# Mutating a nanobody against a DjlA N-terminal domain-containing protein

Target, a co-chaperone DjlA N-terminal domain-containing protein from Planctomycetia: MNANELLLTIRRLRPNYCESELLRLALLVSFQLPHTPVSDDQDLDRLCQEVSWQLSAACDQHAAVAEEIDQLAAESATEYQAEHLWTLVRALKVQSQLLNFYLGPDELTV

Starting nanobody (VHH): QVQLVETGGGLVQPGGSLRLSCTASGFILAEYVETWYRQAPGKQRELVAVIYHSRDSENYTDSVRGRFTISRDNTKNMVYLQMNSLKPEDTAVYYCNVYFLASWGQGTQVTVSS

Folding the sequences together gives this model.
Amino acid sequence: MNANELLLTIRRLRPNYCESELLRLALLVSFQLPHTPVSDDQDLDRLCQEVSWQLSAACDQHAAVAEEIDQLAAESATEYQAEHLWTLVRALKVQSQLLNFYLGPDELTV
Amino acid sequence: QVQLVETGGGLVQPGGSLRLSCTASGFILAEYVETWYRQAPGKQRELVAVIYHSRDSENYTDSVRGRFTISRDNTKNMVYLQMNSLKPEDTAVYYCNVYFLASWGQGTQVTVSS
């Protein structure tokens, strides 16, 4: 399935999406296609739903990490502990993993 | 040291129930979006359920909606997947994950025999 065929099919499956929403969904779905068998429109519709949920989860995780960092900053004003470092390390790993979701597979890594 | 461990799988008859557990050590699980995935033999790993942090809500794939419930127990640092009305098609290895973990655990096997 080429990019034009993918976009047209997704537009049919999601007729209420605006152009930017369709393009974003098509791009994210395209990252999954090498690893996910898609034989018909029902398979593609399921993949679109999963990718949409993954995007919603990513947005929620960014908000959760931001809340954790804000709380850490308030606590660190008076004392510092080793677990504060691990919170920052986990936050960085979350951002790195989410960036891979937005940019696609690690084939760009040398 | 930081890890997630899946438990609670087993052999069950169609129509039966199981509760899977995702246990975290080394971090607070409630601060993260948690997902359950499953992988049947010869198939791709598929998303089953998501529990959000900021929205206090959940999502499920259509094939399990109404039968499975994802929930948290913050006092025990655990997330659960309650699976009711099990079908042979639910047979798979089930995995839990959070974003910052780069690898999958061993999972827990669920077998629904007809």

The site was mostly helical. One stretch of the target ran from Glu50 to Glu68, mixing acidic residues with glutamines, alanines and Trp53. Another ran from Arg90 to Phe101, and a loop around Pro37 met the nanobody framework. Numbering is sequential along each chain and follows no antibody scheme.

All structures and binding effects here come from computation, not measurement. Each mutant was made from the best design so far, called the parent sequence.

## 1. Asn59 to Trp

Relative to the parent sequence, the Asn59 to Trp mutant was predicted to bind worse. Asn59, in CDR2, had rested against the target's Trp53, while the new tryptophan could not be placed reliably. The large indole may have fitted poorly there, but the contacts could not establish a cause.

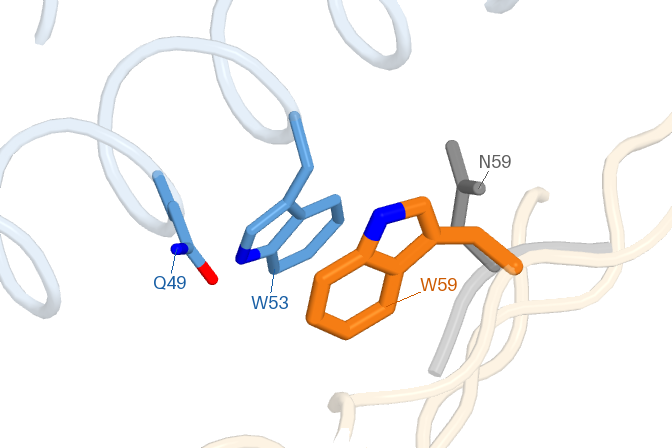
Asn59 to Trp, with the old side chain gray, the new one orange, and target residues Gln49 and Trp53 blue. Dashes in these pictures mark polar contacts in a single prediction; the text counts only contacts that most of the models share.

## 2. Tyr99 to Phe

With Tyr99 changed to Phe in CDR3, the modelled complex was about as tight as the parent's. Tyr99 had touched both target helices and hydrogen-bonded to the target's Gln97 and the backbone of Gln54. Phenylalanine lay against Gln54 and Ala57 without those bonds, suggesting that the hydroxyl was dispensable.

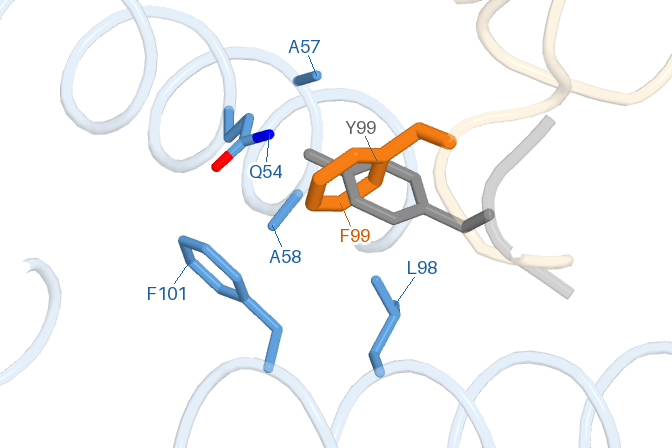
Tyr99 to Phe near target Gln54, Ala57 and Leu98, with the old binder overlaid on the new pose.

## 3. Phe100 to Trp

For the binder carrying Phe100 to Trp, predicted association was on par with the parent sequence. This CDR3 residue traded the target's Arg90, Lys93 and Val94, plus a backbone hydrogen bond to Gln97, for Leu98 and Phe101. Binder Arg55 also lost its bond to the backbone of target Ser56. The larger ring found different partners without evident gain.

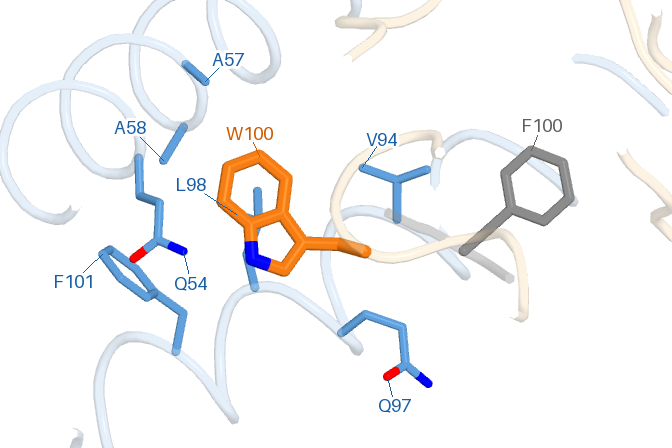
Phe100 to Trp near target Val94, Leu98 and Phe101, with the old binder overlaid on the new pose.

## 4. Tyr32 to Trp

The Tyr32 to Trp mutant was expected to bind about as well as its parent. In CDR1, Tyr32 had touched the target's Gln61 and Val94 and hydrogen-bonded to Glu68 and Arg90. Tryptophan kept only Val94, and binder Arg55 let go of target Ser56. The tyrosine's polar contacts apparently brought little net benefit.

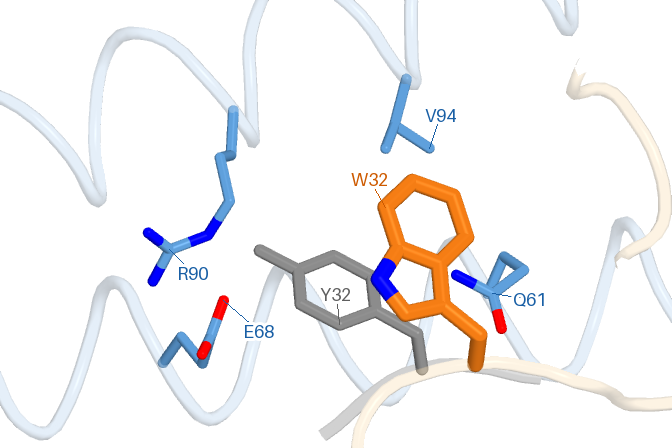
Tyr32 to Trp among target Gln61, Glu68, Arg90 and Val94.

## 5. Asn59 to Tyr

The complex bearing Asn59 to Tyr was computed to be about as stable as the parent's. Tyrosine made no lasting target contact, and binder Arg55 lost its bond to target Ser56, but binder Thr35 now met the target's Trp53. That may have compensated, though neither aromatic tried at position 59 improved on asparagine.

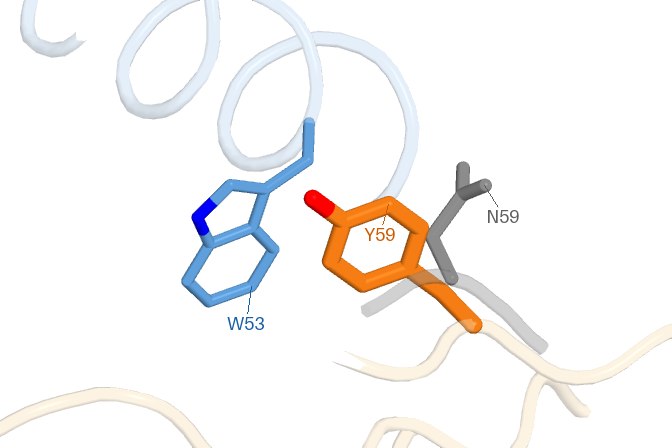
Asn59 to Tyr beside target Trp53.

## 6. Val98 to Gln

Changing Val98 to Gln left predicted association level with the parent sequence. This CDR3 valine had only grazed the target's Gln97, and glutamine found no steady partner, as might be expected of a position largely outside the interface.

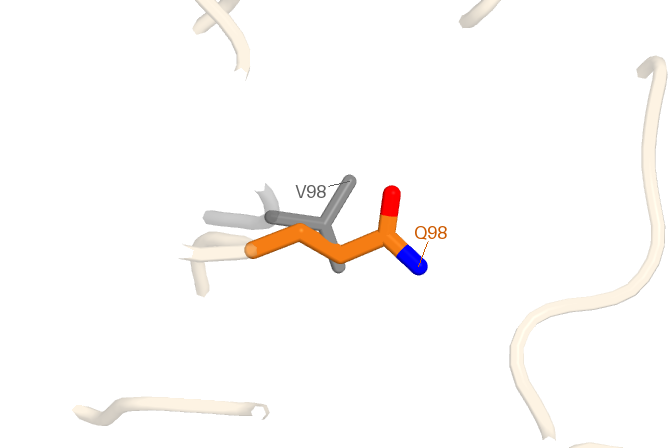
Val98 to Gln, with no target residue near enough to draw.

## 7. Leu101 to Ser

Relative to the parent sequence, Leu101 to Ser made little difference to predicted binding. The backbone of this CDR3 leucine had hydrogen-bonded to the target's Gln97. Serine held no persistent contact, and the bond from binder Arg55 to target Ser56 went too. Neither interaction appeared decisive.

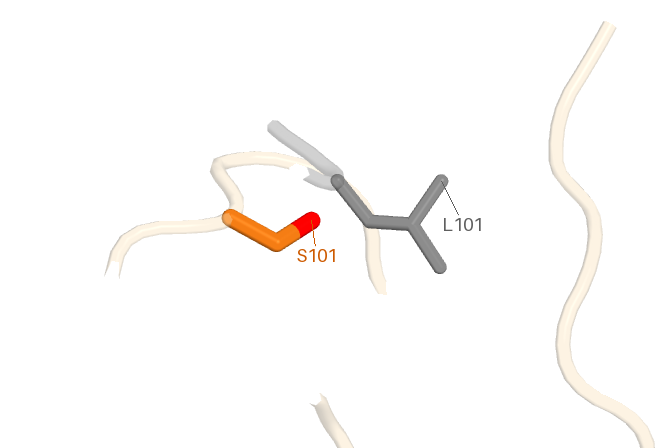
Leu101 to Ser, with the old binder overlaid on the new pose and no target residue near enough to draw.

## 8. Ser54 to Gly

With Ser54 changed to Gly, the modelled complex was about as tight as before. This CDR2 serine had bonded to the target's Asp60 through both side chain and backbone. Glycine preserved the backbone bond, which may have been enough here, even though binder Arg55 lost its link to target Ser56.

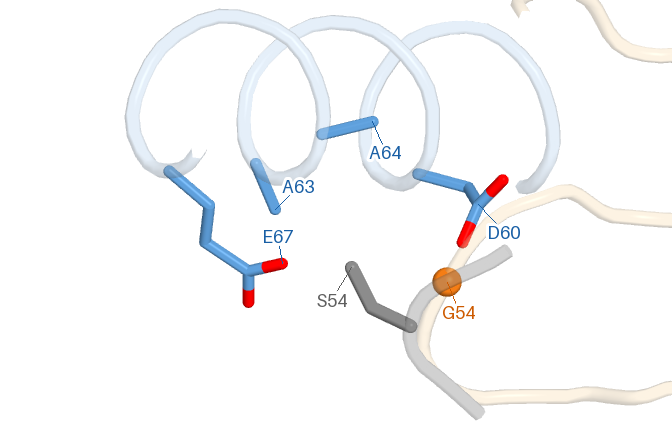
Ser54 to Gly near target Asp60, Ala63, Ala64 and Glu67.

## 9. Arg55 to Tyr

For the Arg55 to Tyr mutant, computed association matched the parent's. The CDR2 arginine's hydrogen bonds to target Ser56 and Asp60 gave way to a tyrosine lying against Asp60, while binder Phe100 gained contact with target Gln97. Added packing may have balanced the polar losses. The starting nanobody remained the parent.

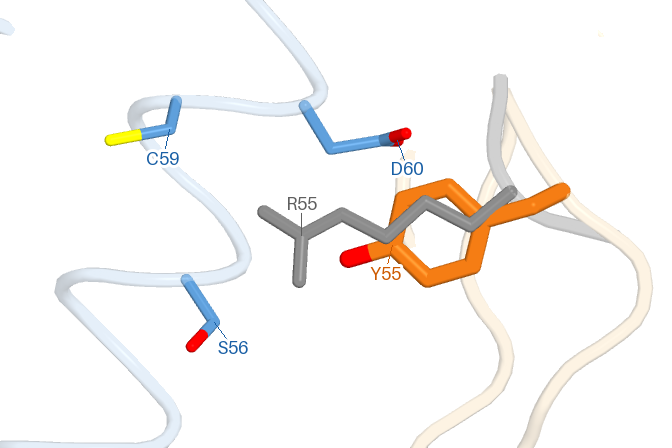
Arg55 to Tyr near target Ser56, Cys59 and Asp60.

## 10. Tyr32 to Gln

The Tyr32 to Gln mutant was predicted to bind better than the parent sequence and replaced it. Glutamine merely brushed the target's Gln61, giving up the tyrosine's contacts with Glu68, Arg90 and Val94, and binder Arg55 lost its bond to target Ser56.

The gain appeared nearby, where binder Leu29 settled against the target's Arg90 and Ala91. Since tryptophan at position 32 had not helped, a reasonable inference is that removing the ring let CDR1 seat its leucine.

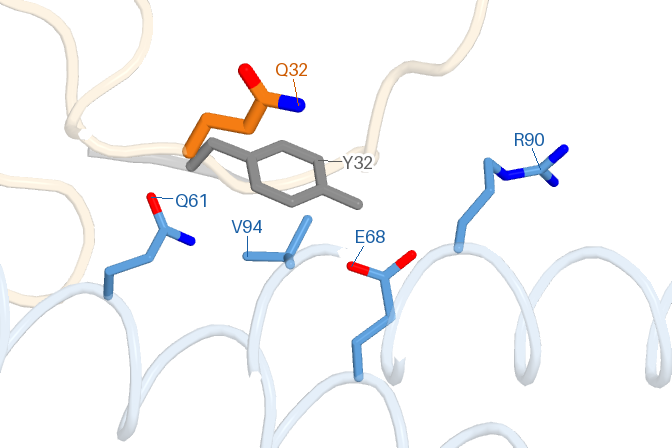
Tyr32 to Gln among target Gln61, Glu68, Arg90 and Val94.

## 11. Leu101 to Thr

The complex bearing Leu101 to Thr was expected to be no tighter or looser than that of the new parent. Both residues only skimmed the target's Gln97. Framework Gln44 gained a hydrogen bond to the backbone of target His35 without apparent benefit, and the mutation was not kept.

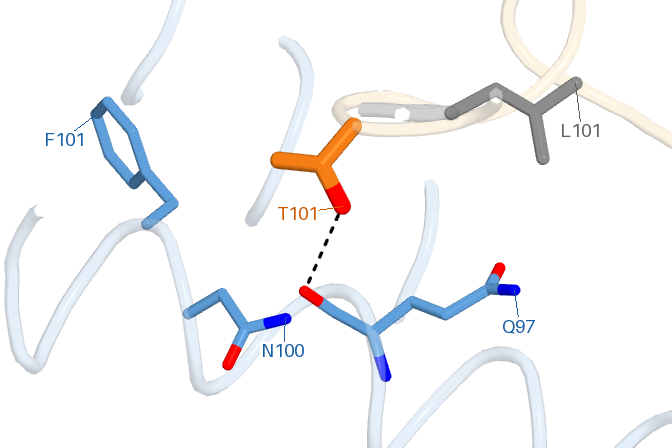
Leu101 to Thr near target Gln97, Asn100 and Phe101.

## 12. Phe100 to Leu

For the binder carrying Phe100 to Leu, predicted association was favored over the parent, and the mutation was carried forward. By now Phe100 sat against the target's Gln54, Ala57, Ala58, Leu98 and Phe101. Leucine kept all of these but Ala57, and framework Tyr37 gained a hydrogen bond to target Gln54.

A smaller aliphatic side chain probably suited this largely nonpolar patch while letting the framework approach. The improvement came despite binder Glu31 moving near the like-charged target Glu67.

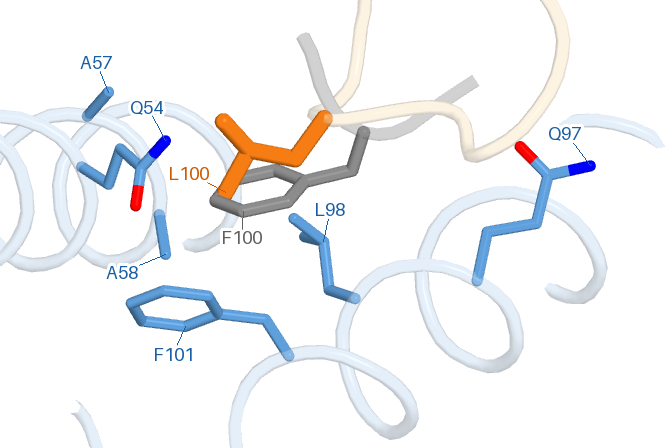
Phe100 to Leu among target Gln54, Ala58, Leu98 and Phe101.

## 13. Leu101 to Gly

The Leu101 to Gly mutant was computed to bind better and became the parent sequence. Glycine, like leucine, hardly met the target's Gln97. Elsewhere, binder Glu31 came against target Glu68, binder Ser54 bonded to target Glu67, and the backbone of binder Tyr99 bonded to Gln97, while binder Thr61 left target Trp53.

Serine and threonine had been neutral here in earlier parents, so glycine's backbone freedom may have mattered more than simply removing leucine.

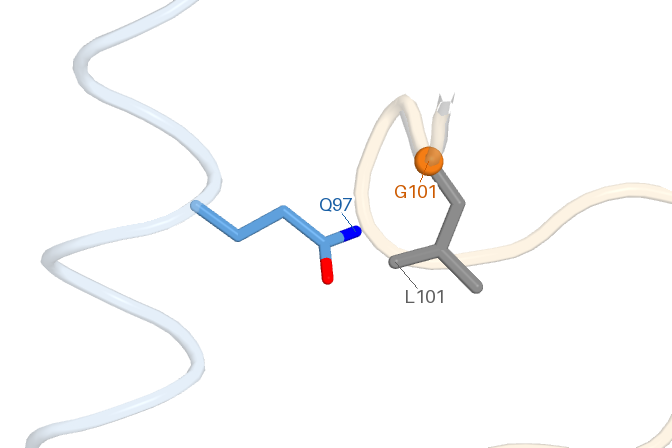
Leu101 to Gly beside target Gln97.

## 14. Leu100 to Phe

With Leu100 changed back to Phe, the modelled complex was far looser than the parent's. The ring still reached the target's Ala58, Leu98 and Phe101 but exchanged Gln54 for Gln97. Binder Tyr37, Gln44 and Ser54 lost their respective contacts with target Gln54, Thr36 and Glu67. Such scattered losses suggest that the ring disturbed the seating of the whole nanobody.

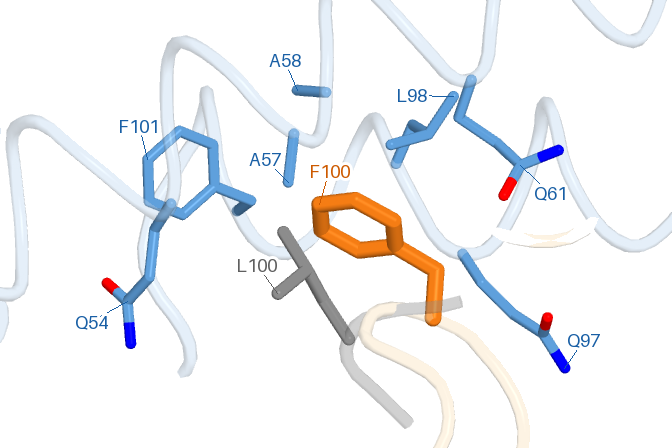
Leu100 to Phe among target Gln54, Ala58, Gln97, Leu98 and Phe101.

## 15. Leu29 to Val

For the Leu29 to Val mutant, predicted association was disfavored relative to the parent. This CDR1 leucine had spanned the target's Glu68, Arg90, Ala91 and Val94, whereas valine reached only Arg90. Binder Glu31 withdrew from target Glu68, and binder Ser54 lost its bond to target Glu67. Valine is hydrophobic too, but was probably too short to bridge the helices.

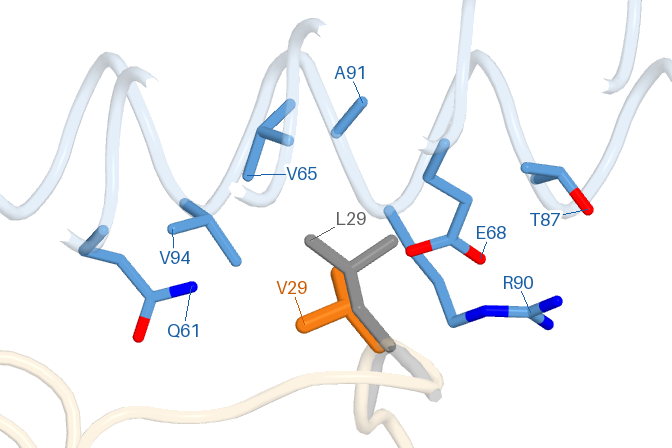
Leu29 to Val near target Glu68, Arg90, Ala91 and Val94.

## 16. Tyr99 to Arg

Relative to the parent sequence, the Tyr99 to Arg mutant was predicted to bind far worse. Tyrosine had lain against the target's Gln61 and Val94, with its backbone bonded to Gln97. Arginine's placement was too uncertain to interpret. Given the earlier tolerance of phenylalanine, this spot may need an uncharged ring more than any hydroxyl.

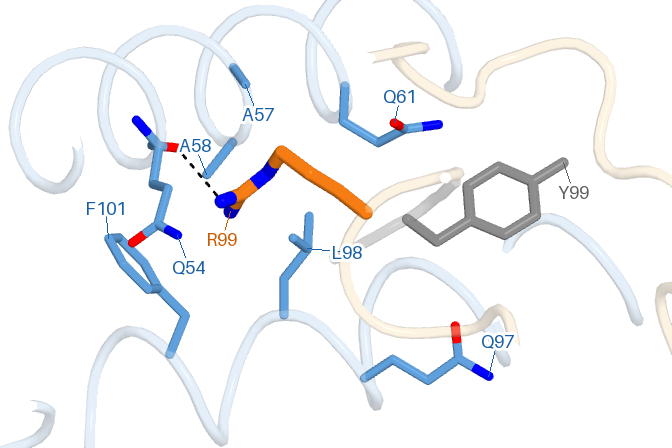
Tyr99 to Arg near target Ala57, Gln61, Gln97 and Leu98.

## 17. His53 to Val

The complex bearing His53 to Val was computed to be tighter, making this mutant the parent sequence. In CDR2, valine kept histidine's backbone bond to target Asp60 and its contact with Ala64. Binder Phe27 left target Val89, and binder Glu31 lost both a backbone bond to target Glu68 and its proximity to Glu67.

Reduced charge repulsion, or a better nonpolar match to the alanine, could have helped, but the contacts gave no clear explanation.

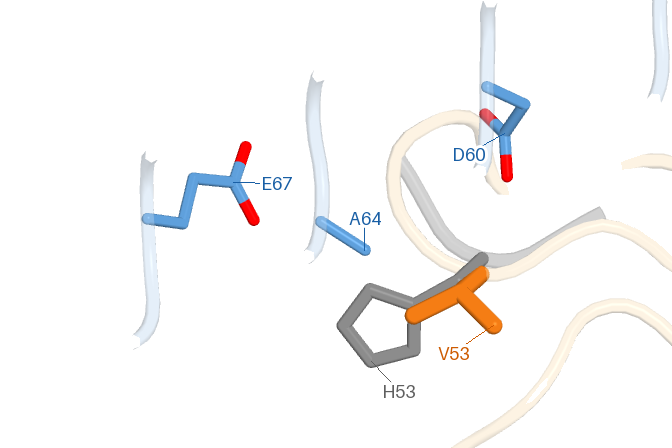
His53 to Val near target Asp60, Ala64 and Glu67.

## 18. Ser54 to Gly

For the binder carrying Ser54 to Gly in this background, predicted association was weaker than the parent's. Serine had been bonding to the target's Glu67 and, through its backbone, Asp60. Glycine held neither, and binder Arg55 lost its backbone bond to Asp60. A new contact between binder Phe27 and target Trp86 did not make up the difference.

The same mutation had been neutral when glycine kept its hold on Asp60. Serine had probably become more important as the interface shifted.

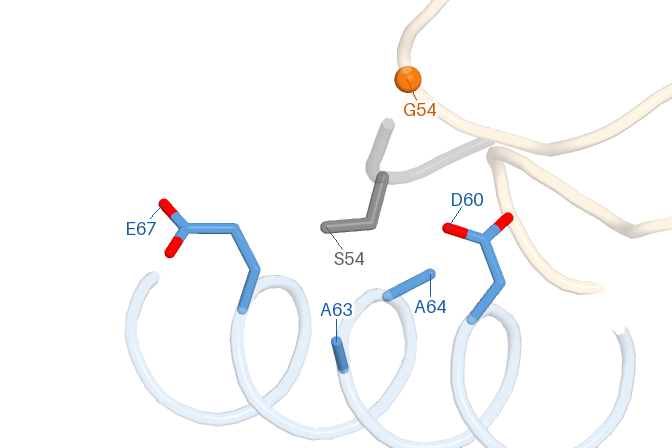
Ser54 to Gly near target Asp60, Ala63, Ala64 and Glu67.

## 19. Leu29 to Glu

The Leu29 to Glu mutant was expected to bind far worse than its parent. Glutamate kept none of leucine's contacts with the target's Glu68, Arg90, Ala91 and Val94. Binder Tyr99 lost its backbone bond to target Gln97, although binder Ser54 gained contact with target Ala64. Burying a carboxylate beside Glu68 was probably too costly, even with Arg90 nearby.

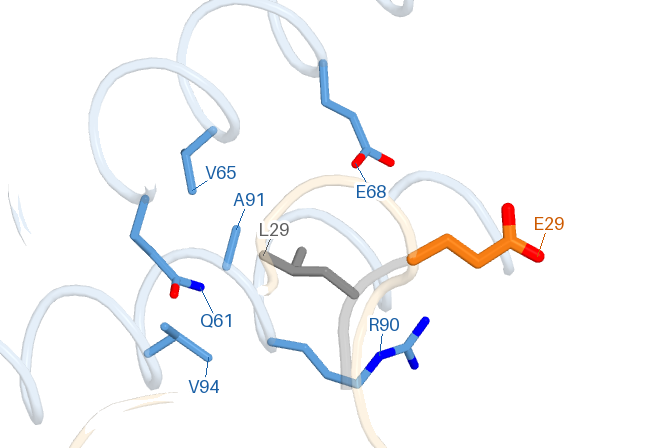
Leu29 to Glu near target Glu68, Arg90, Ala91 and Val94.

## The resulting design and what the target favors

The best design carried Tyr32 to Gln, His53 to Val, Phe100 to Leu and Leu101 to Gly. It was predicted to bind far better than the starting nanobody, with a confidently modelled interface.

Final sequence: QVQLVETGGGLVQPGGSLRLSCTASGFILAEQVETWYRQAPGKQRELVAVIYVSRDSENYTDSVRGRFTISRDNTKNMVYLQMNSLKPEDTAVYYCNVYLGASWGQGTQVTVSS

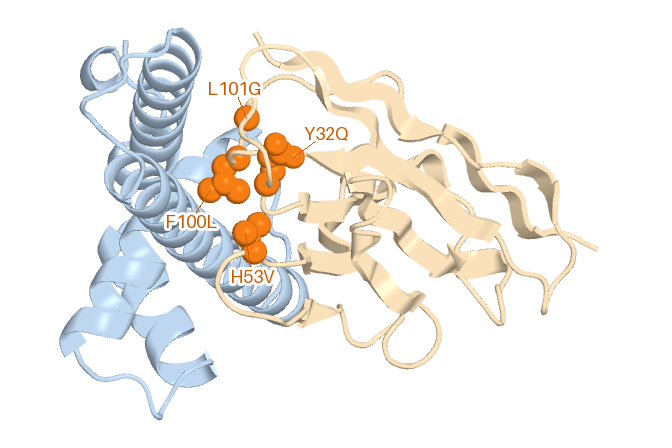
The final complex, with the target pale blue, the binder pale orange, and side chains that differ from the start as orange spheres.

The predictions favored hydrophobic side chains of the right size spanning the two target helices. Binder Leu29 covered the patch around target Ala91 and Val94, and binder Leu100 covered the one around target Ala58, Leu98 and Phe101. Between them, binder position 99 did best with an aromatic ring. Binder Gln32 and Gly101 made little contact themselves and seemed to help their neighbors fit.

Along the target's acidic Asp60 and Glu67, the models favored hydrogen bond donors: the backbone of binder residues 53 to 55 and the Ser54 hydroxyl, with a compact valine at 53. Binder Arg55 added a salt bridge to Asp60, though tyrosine had been tolerated there earlier. Binder Phe27, Ile28, Val33, Tyr37, Gln44, Leu47 and Tyr52 also lined the interface, but their preferences went untested.

The predictions argued most strongly against glutamate at binder position 29, arginine at 99 and restoring phenylalanine at 100. They also disfavored valine at 29, tryptophan at 59 and, once serine had engaged the target's Glu67, glycine at 54.